Designing a nanobody against a Paenibacillus DUF1871 family protein

Target, a DUF1871 family protein from Paenibacillus: MGEHPSTSQIAILKQKYTELYPQAEALVNAWDPVGLIGGGAPPDEYDCITVQLLELLDQGKNAAEIYQFILQELYDHFGMGLNTVKEENLGPYIRKHKDFSSAIVHWYEELNLTVDLD

Starting nanobody, numbered sequentially along its chain: EVQLVESGGGLVQPGGSLTLSCAASGFTISNNIMAWYRQAPGKKRELVAGIFRNGRPIYMDSVKGRFTISRDNAKNSVYLQMNSLRAEDTAVYYCATDDSGIRSFSFDDIDLWGQGTLVTVSS

Backbone model:
């Protein structure tokens, strides 16, 4: 996305996804890509990322597309990229973000299967 | 030896200002995230502010608008400008970094700490 959501846009998107937001927030906070939650930040610190992920999932993006978004967002928002990680930690770093991307897509797809059975 | 040394703490009145400094030695901070934590008596050490490699700062809600973190890579130093100080800001302030890991602000990932500098806000 060429433009990050404003504070008011975040609030609107949280209302749009009211039913899903607590679960998505829990997944994002467990992932904790730059250690903010582990450092003591409030649970809403990643709201900007969480609302954008929900929008992408609603658009039907797959795990690879989510992974590319995550890499770009960490770079754009935090200045974190593959070039900031020591070589010995690069594999685990990539694995962490790919595993999260797969997990959140899987989570969202399971919700769709449950809804469809209703 | 790799170390971080804080300075600039002291006694200040409510509403006052202080600047904390953190000098790094034995390594170059240019590729590190750098953080300030604080610990009040009887409380857990908590993140106050952080600064990413690209200079982007992050602040906890309790200090937003009052504190400013900055870095000077030429002096191998990080600073915390504290304005509008309140009694609840009284704490030992620590400079910190994740020198060995994935560049995380998580307390469990921080592996290099300074000795701390005391800030007391009292009338």
């Amino acid at each position: 996305m060429g433009e990050h959501p404003s504070t008011s846009q975040i609030a609107i998107l949280k209302q749009k996804y009211t039913e899903l937001y607590p679960q998505a927030e829990a997944l994002v906070n467990a992932w904790d890509p730059v250690g903010l939650i582990g450092g003591g930040a409030p649970p809403d610190e990643y709201d900007c990322i969480t609302v954008q992920l929900l929008e992408l999932l609603d658009q039907g993006k797959n795990a690879a597309e989510i992974y590319q978004f995550i890499l770009q967002e960490l770079y754009d928002h935090f200045g974190m990229g593959l070039n900031t990680v020591k070589e010995e930690n690069l594999g685990p770093y990539i694995r962490k973000h790919k595993d999260f991307s797969s997990a959140i897509v899987h989570w969202y797809e399971e919700l769709n299967l449950t809804v469809d059975l209703d | 030896e790799v170390q971080l040394v804080e300075s600039g703490g002291g006694l200040v009145q409510p509403g006052g200002s202080l600047t904390l400094s953190c000098a790094a030695s034995g390594f170059t901070i240019s590729n590190n995230i750098m953080a300030w934590y604080r610990q009040a008596p009887g409380k857990k050490r908590e993140l106050v502010a952080g600064i990413f490699r690209n200079g982007r700062p992050i602040y906890m809600d309790s200090v937003k608008g009052r504190f400013t973190i900055s870095r000077d890579n030429a002096k191998n130093s990080v600073y915390l400008q504290m304005n509008s100080l309140r009694a609840e800001d009284t704490a030992v302030y620590y400079c910190a970094t994740d020198d060995s890991g994935i560049r995380s602000f998580s307390f469990d990932d921080i592996d290099l700490w300074g000795q701390g500098t005391l800030v007391t806000v009292s009338s």

All structures and outcomes described here are predicted by a model, and none comes from an experiment.

1. Arg103His, in the binder's CDR3, outperforms the starting design in silico and becomes the current lead. Arginine rests against target Met80 and hydrogen-bonds to the backbone of target Thr84. Histidine keeps these contacts and adds a hydrogen bond to the Thr84 side chain, while binder Arg53 gains one to the backbone of target Gly79. A compact ring with polar nitrogens plausibly fits this site better than a long, flexible chain.

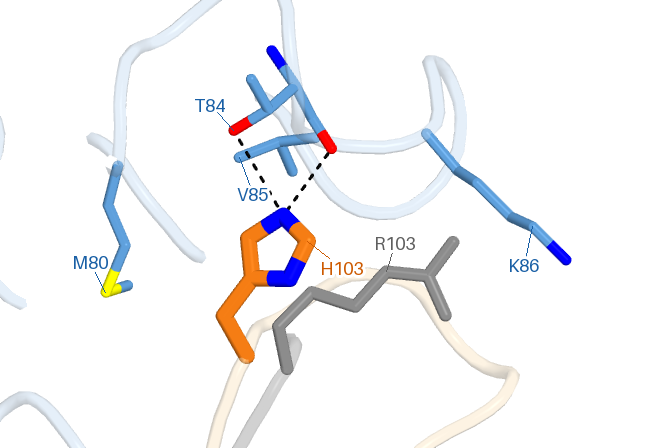
Arg103His beside target Met80, Thr84, Val85 and Lys86, with the old side chain in gray, the new one in orange and target residues in blue. In every panel, a dashed line is a polar contact in that particular model; only those that persist from model to model count as bonds in the text.

2. Ile58Tyr, in CDR2, leaves the prediction about where it was, so the current lead stays. Isoleucine packs against target Leu36. Tyrosine does too, and reaches on to touch and hydrogen-bond with target Glu45, while binder Met60 picks up target Gly40. The added contacts look useful, and they do not explain why no gain follows.

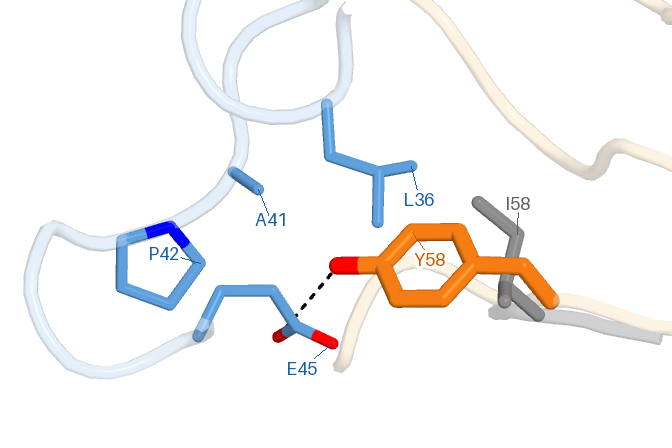
Ile58Tyr with target Leu36, Ala41, Pro42 and Glu45.

3. The predicted effect of Ser100Ala, in CDR3, is neutral, and the current lead keeps its serine. This position hydrogen-bonds to target Asn89 through its backbone, which alanine can do equally well. Binder Phe52 gains a contact with target Met80, to no evident benefit. The serine hydroxyl appears dispensable.

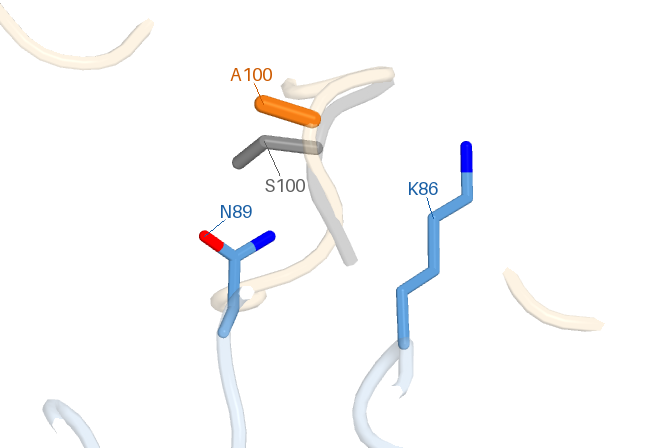
Ser100Ala near target Lys86 and Asn89.

4. With Arg53Leu in CDR2, the nanobody is more likely to bind, by the model, and the mutation is carried forward. Arginine lies against target Gly79 and Thr84 and hydrogen-bonds to the Gly79 backbone. Leucine retains only the Thr84 packing, but binder Asn31 gains a hydrogen bond to the Thr84 backbone and binder Phe52 settles against target Met80. A shorter, uncharged side chain may let its neighbors sit better, outweighing what it gives up itself.

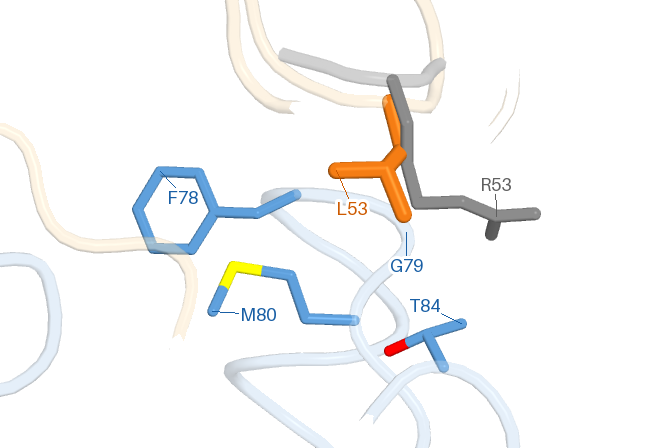
Arg53Leu among target Phe78, Gly79, Met80 and Thr84.

5. Asn32Tyr/Ser100Ala, spanning CDR1 and CDR3, has a positive predicted effect, and both mutations join the current lead. Asn32 has no consistent partner on the target, whereas tyrosine lies against target Lys86 and hydrogen-bonds to it. An aromatic ring with a hydroxyl suits lysine's hydrocarbon stem and polar tip. Ala100 keeps the backbone bond to target Asn89, and binder Asn31 loses its bond to target Thr84. Since Ser100Ala was neutral earlier, Tyr32 is the likelier source of the gain, but no variant tests Asn32Tyr alone.

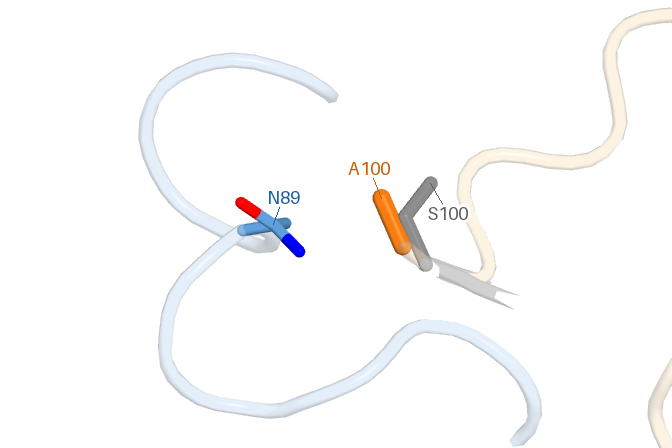
Ser100Ala next to target Asn89.

6. His103Phe underperforms the current lead in silico by a wide margin and is dropped. Phenylalanine still packs against target Met80 and Thr84 and also reaches Val85, but histidine's hydrogen bonds to the Thr84 side chain and backbone disappear. Binder Tyr32 also stops packing against target Lys86. A larger ring with no polar atoms seems a poor exchange here, even with the extra nonpolar contact.

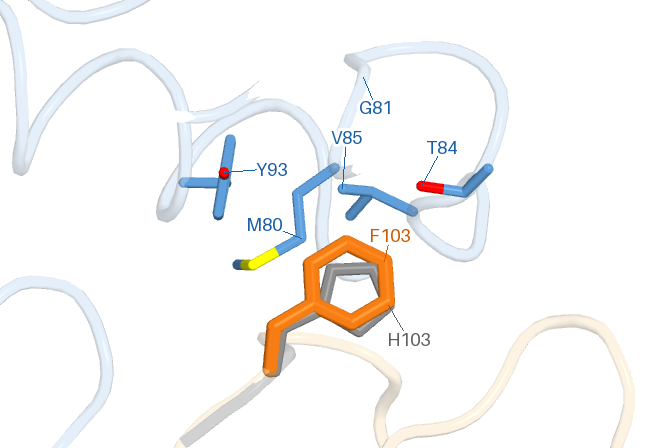
His103Phe with target Met80, Gly81, Thr84, Val85 and Tyr93.

7. Ile58Tyr, tried again on the current lead, now outperforms it in silico and is kept. Isoleucine by this stage touches target Leu36 and Glu45, and tyrosine adds a hydrogen bond to Glu45, a natural pairing of hydroxyl and carboxylate. Binder Met60 again gains target Gly40. What differs from variant 2 is that binder Leu53 and Asn54 also form main-chain hydrogen bonds with the backbone of target Phe78. The intervening mutations may allow CDR2 to seat more closely with tyrosine present, so a neutral result need not hold in a new background.

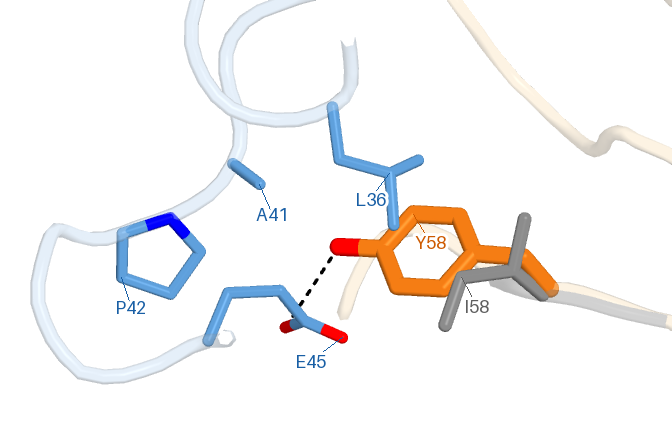
Ile58Tyr alongside target Leu36, Ala41, Pro42 and Glu45.

8. His103Asn makes the nanobody less likely to bind, by the model, and histidine stays. Asparagine touches target Met80 but neither packs against nor hydrogen-bonds with target Thr84. Elsewhere, binder Asn31 loses target Thr84, binder Phe52 loses target Met80, and binder Asn54 loses its backbone bond to target Phe78. Polarity alone appears insufficient, perhaps because the small amide lacks the reach and flat surface of the ring.

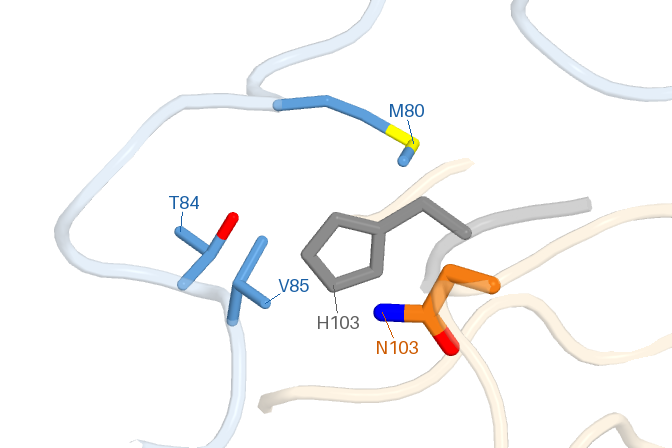
His103Asn beside target Met80, Thr84 and Val85.

9. For Phe52Thr/Tyr58Phe, both in CDR2, the predicted effect is strongly negative, and neither mutation is kept. In the current lead, Phe52 sits on a hydrophobic patch formed by target Val34, Phe78 and Met80, while Tyr58 hydrogen-bonds to target Glu45. The model cannot place the variant reliably, so its contacts are unknown. Threonine would cover less of the patch and phenylalanine lacks the hydroxyl for Glu45, but the loss cannot be assigned to either alone.

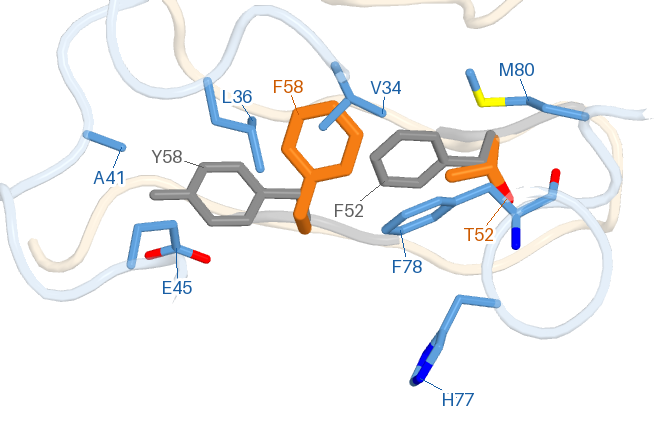
Phe52Thr/Tyr58Phe laid onto the earlier design's pose, with target Val34, Leu36, Glu45, Phe78 and Met80 among the residues drawn.

10. Tyr32Leu, in CDR1, is much less likely to bind than the current lead, by the model, and is set aside. Tyrosine rests on target Lys86, whereas leucine only grazes target Gln68 as the nanobody moves to a different pose. Binder Asn31 also loses target Thr84. The shift suggests that the tyrosine helps orient the binder in a way that a branched aliphatic side chain does not.

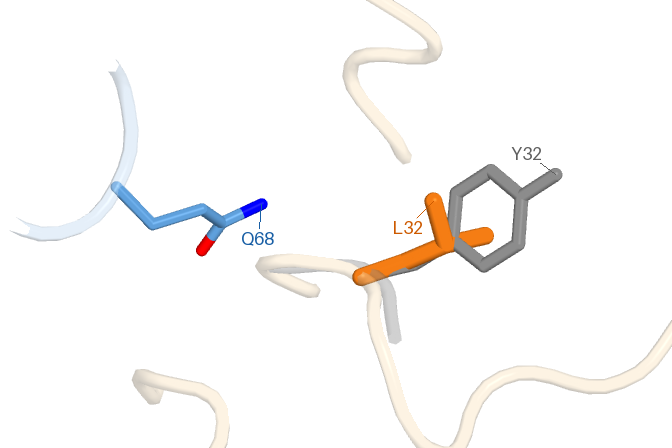
Tyr32Leu near target Gln68, with the old binder laid onto the new pose.

11. Ser104Asn, in CDR3, underperforms heavily in silico, so serine remains. Serine only brushes target Val34 and Gly35. Asparagine packs against target Val34 and Met80 and hydrogen-bonds to the backbone of target Pro33. However, binder Asn31 loses target Thr84, and binder Leu53 and Asn54 lose hydrogen bonds to the backbones of target Phe78 and His77, respectively. The larger side chain may act as a wedge, making its own contacts at the expense of the other loops.

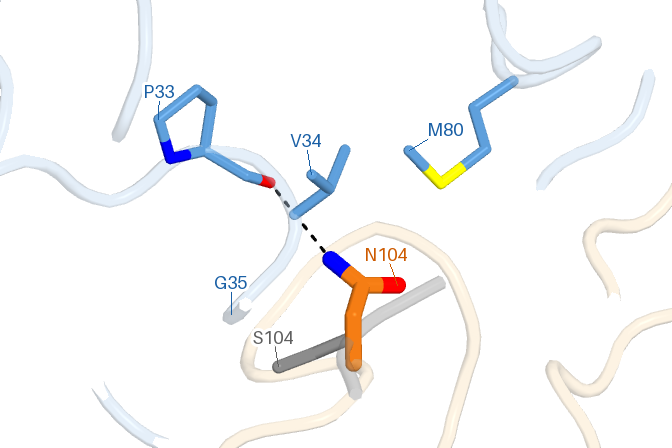
Ser104Asn with target Pro33, Val34, Gly35 and Met80.

12. Leu53Ile/Gly101Tyr, in CDR2 and CDR3, has a large negative predicted effect and is not carried forward. Isoleucine keeps leucine's contact with target Thr84 but loses target Gly79 and the backbone bond to target Phe78. Gly101 only skims target Thr84, Val85 and Lys86, while tyrosine packs against Val85 and Lys86. Binder Asn31 also leaves Thr84. Branching next to the backbone at 53 or replacing a flexible glycine at 101 could each strain a loop, and this variant does not separate them.

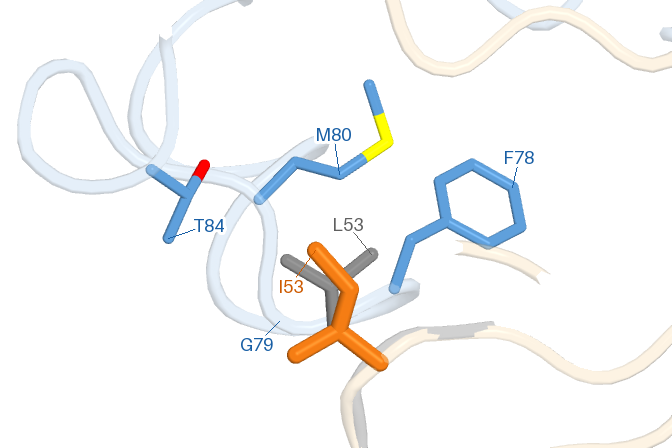
Leu53Ile among target Phe78, Gly79, Met80 and Thr84.

13. With Ser104Phe, binding is far less likely, by the model, and the current lead stands. In place of serine's faint contact with target Val34 and Gly35, the ring presses on target Met80 and Tyr93, and the pose changes. Binder Leu47 and Phe107 gain contacts with target Gly39, but binder Asn31 and Tyr32 come off target Thr84 and Lys86, and binder Leu53 loses its backbone bond to target Phe78. Together with Ser104Asn, this suggests that position 104 has little room, whether the added bulk is polar or nonpolar.

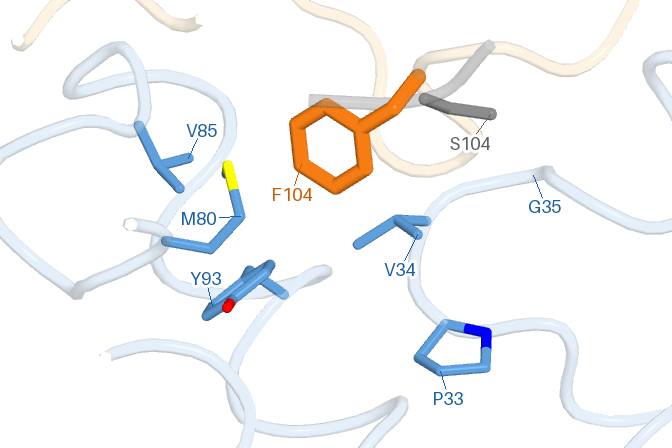
Ser104Phe with target Pro33, Val34, Gly35, Met80, Val85 and Tyr93.

14. His103Tyr underperforms the current lead in silico and is not kept. Tyrosine preserves histidine's packing against target Met80 and Thr84 and its hydrogen bonds to Thr84. It also touches target Val85 and Tyr93 and bonds to the Val85 backbone. Binder Arg56 gains a bond to the backbone of target His77, while binder Phe52 loses target Met80. These contacts do not readily explain the decline, though the bigger ring may disturb the packing around Met80. Across the residues tried at 103, histidine seems to offer the best combination of size and hydrogen bonding.

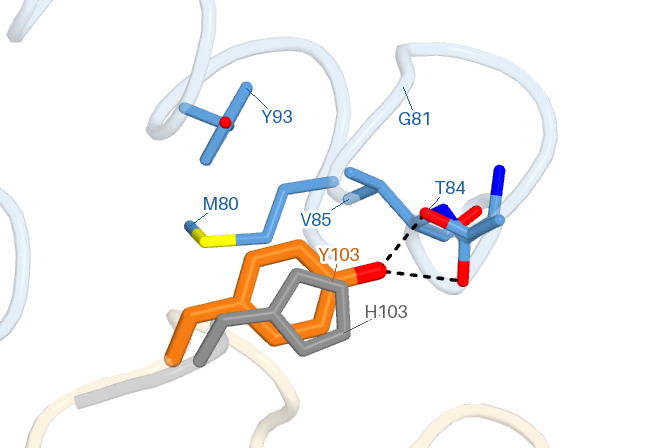
His103Tyr beside target Met80, Gly81, Thr84, Val85 and Tyr93.

15. The predicted effect of Arg56Asn, in CDR2, is sharply negative, and arginine is retained. Arg56 hydrogen-bonds to target His77 and lies along both His77 and Phe78. The variant has no dependable modelled pose from which to read new contacts. Asparagine can form hydrogen bonds, but it is probably too short to replace arginine's long stem and flat, charged tip against these aromatic residues.

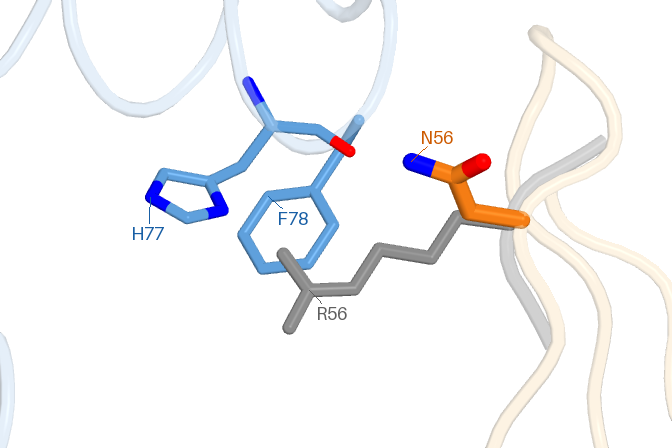
Arg56Asn laid onto the earlier design's pose, next to target His77 and Phe78.

16. Tyr58Asn leaves the nanobody far less likely to bind, by the model, and is discarded. Tyrosine spans target Leu36 and Glu45 and hydrogen-bonds to the latter, whereas with asparagine the binder's placement becomes uncertain. Isoleucine supported an interface in earlier designs without that hydrogen bond. Nonpolar bulk against Leu36 therefore looks like the basic need at this position, with the hydroxyl as a possible bonus.

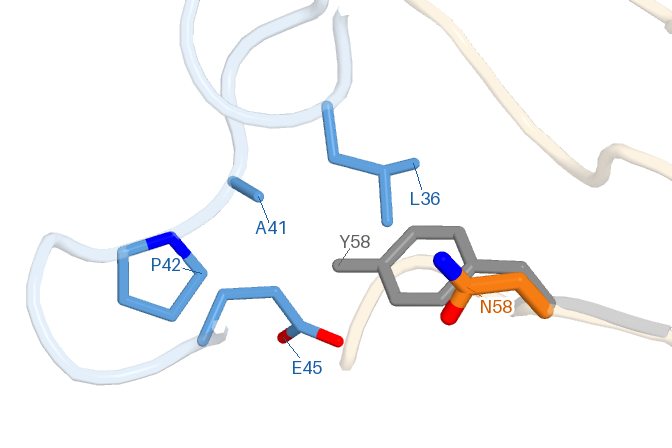
Tyr58Asn laid onto the earlier design's pose, with target Leu36, Ala41, Pro42 and Glu45.

17. Arg56Ile/Ala100Gly, in CDR2 and CDR3, greatly underperforms in silico, and the current lead is unchanged. The model finds no trustworthy arrangement of the complex. Isoleucine cannot make arginine's side-chain hydrogen bond to target His77. Glycine could in principle keep alanine's backbone bond to target Asn89, but may loosen the loop. The outcome agrees with Arg56Asn in suggesting a need for arginine, although a cost from Ala100Gly cannot be excluded.

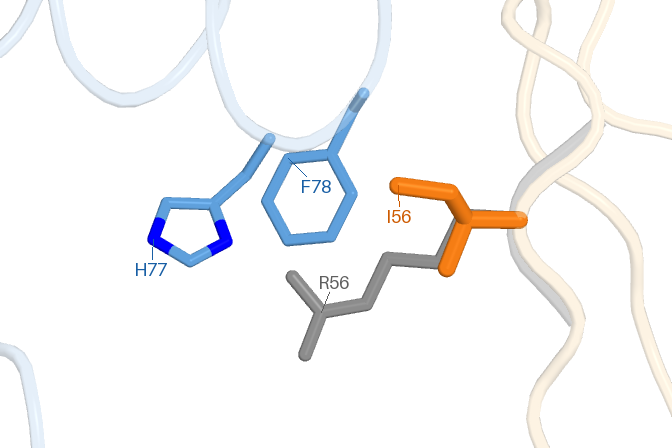
Arg56Ile laid onto the earlier design's pose, beside target His77 and Phe78.

The best design overall is variant 7, which carries Asn32Tyr/Arg53Leu/Ile58Tyr/Ser100Ala/Arg103His. It far outperforms the starting nanobody in silico, and its interface is predicted with confidence.

Final nanobody: EVQLVESGGGLVQPGGSLTLSCAASGFTISNYIMAWYRQAPGKKRELVAGIFLNGRPYYMDSVKGRFTISRDNAKNSVYLQMNSLRAEDTAVYYCATDDAGIHSFSFDDIDLWGQGTLVTVSS

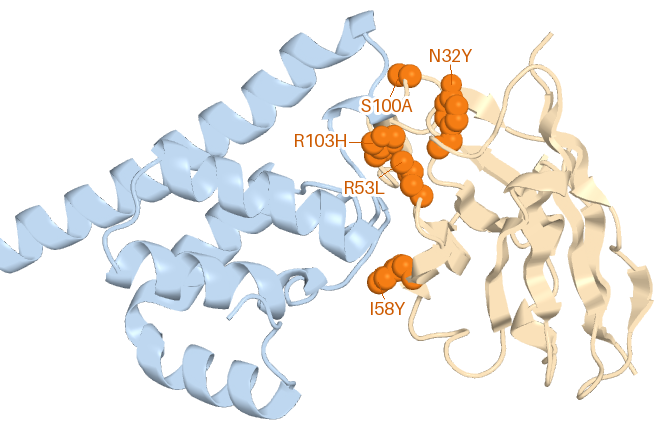
The whole final complex, with the target in pale blue, the binder in pale orange and the side chains that differ from the start as orange spheres.

Against this target, the predictions favor a CDR2 that combines large side chains with close backbone contact. Binder Phe52 covers target Val34, Phe78 and Met80, although it is never mutated alone. Position 56 does best with arginine against target His77 and Phe78, and position 58 with tyrosine spanning target Leu36 and Glu45. Leucine is favored over arginine at 53, where the binder's main chain, together with that of Asn54, hydrogen-bonds to the backbone of target Phe78.

In the other loops, the model favors tyrosine at 32 against target Lys86 and a compact, hydrogen-bonding histidine at 103 against target Met80 and Thr84. Much of CDR3 holds on through its backbone. Binder Asp99 bonds this way to target Lys86, with which it also forms a salt bridge, and position 100 bonds to target Asn89 as either alanine or serine. Binder Phe105, Ser106 and Phe107 pair with the main chain of target Val34, Gly35 and Gly38.

The predictions argue against enlarging binder Ser104, shortening positions 56 or 58 to asparagine, replacing Tyr32 with leucine, and exchanging His103 for a larger ring or a small amide. Several such mutations add contacts locally while neighboring loops lose theirs, so the designs the model favors are those that keep all three loops seated together.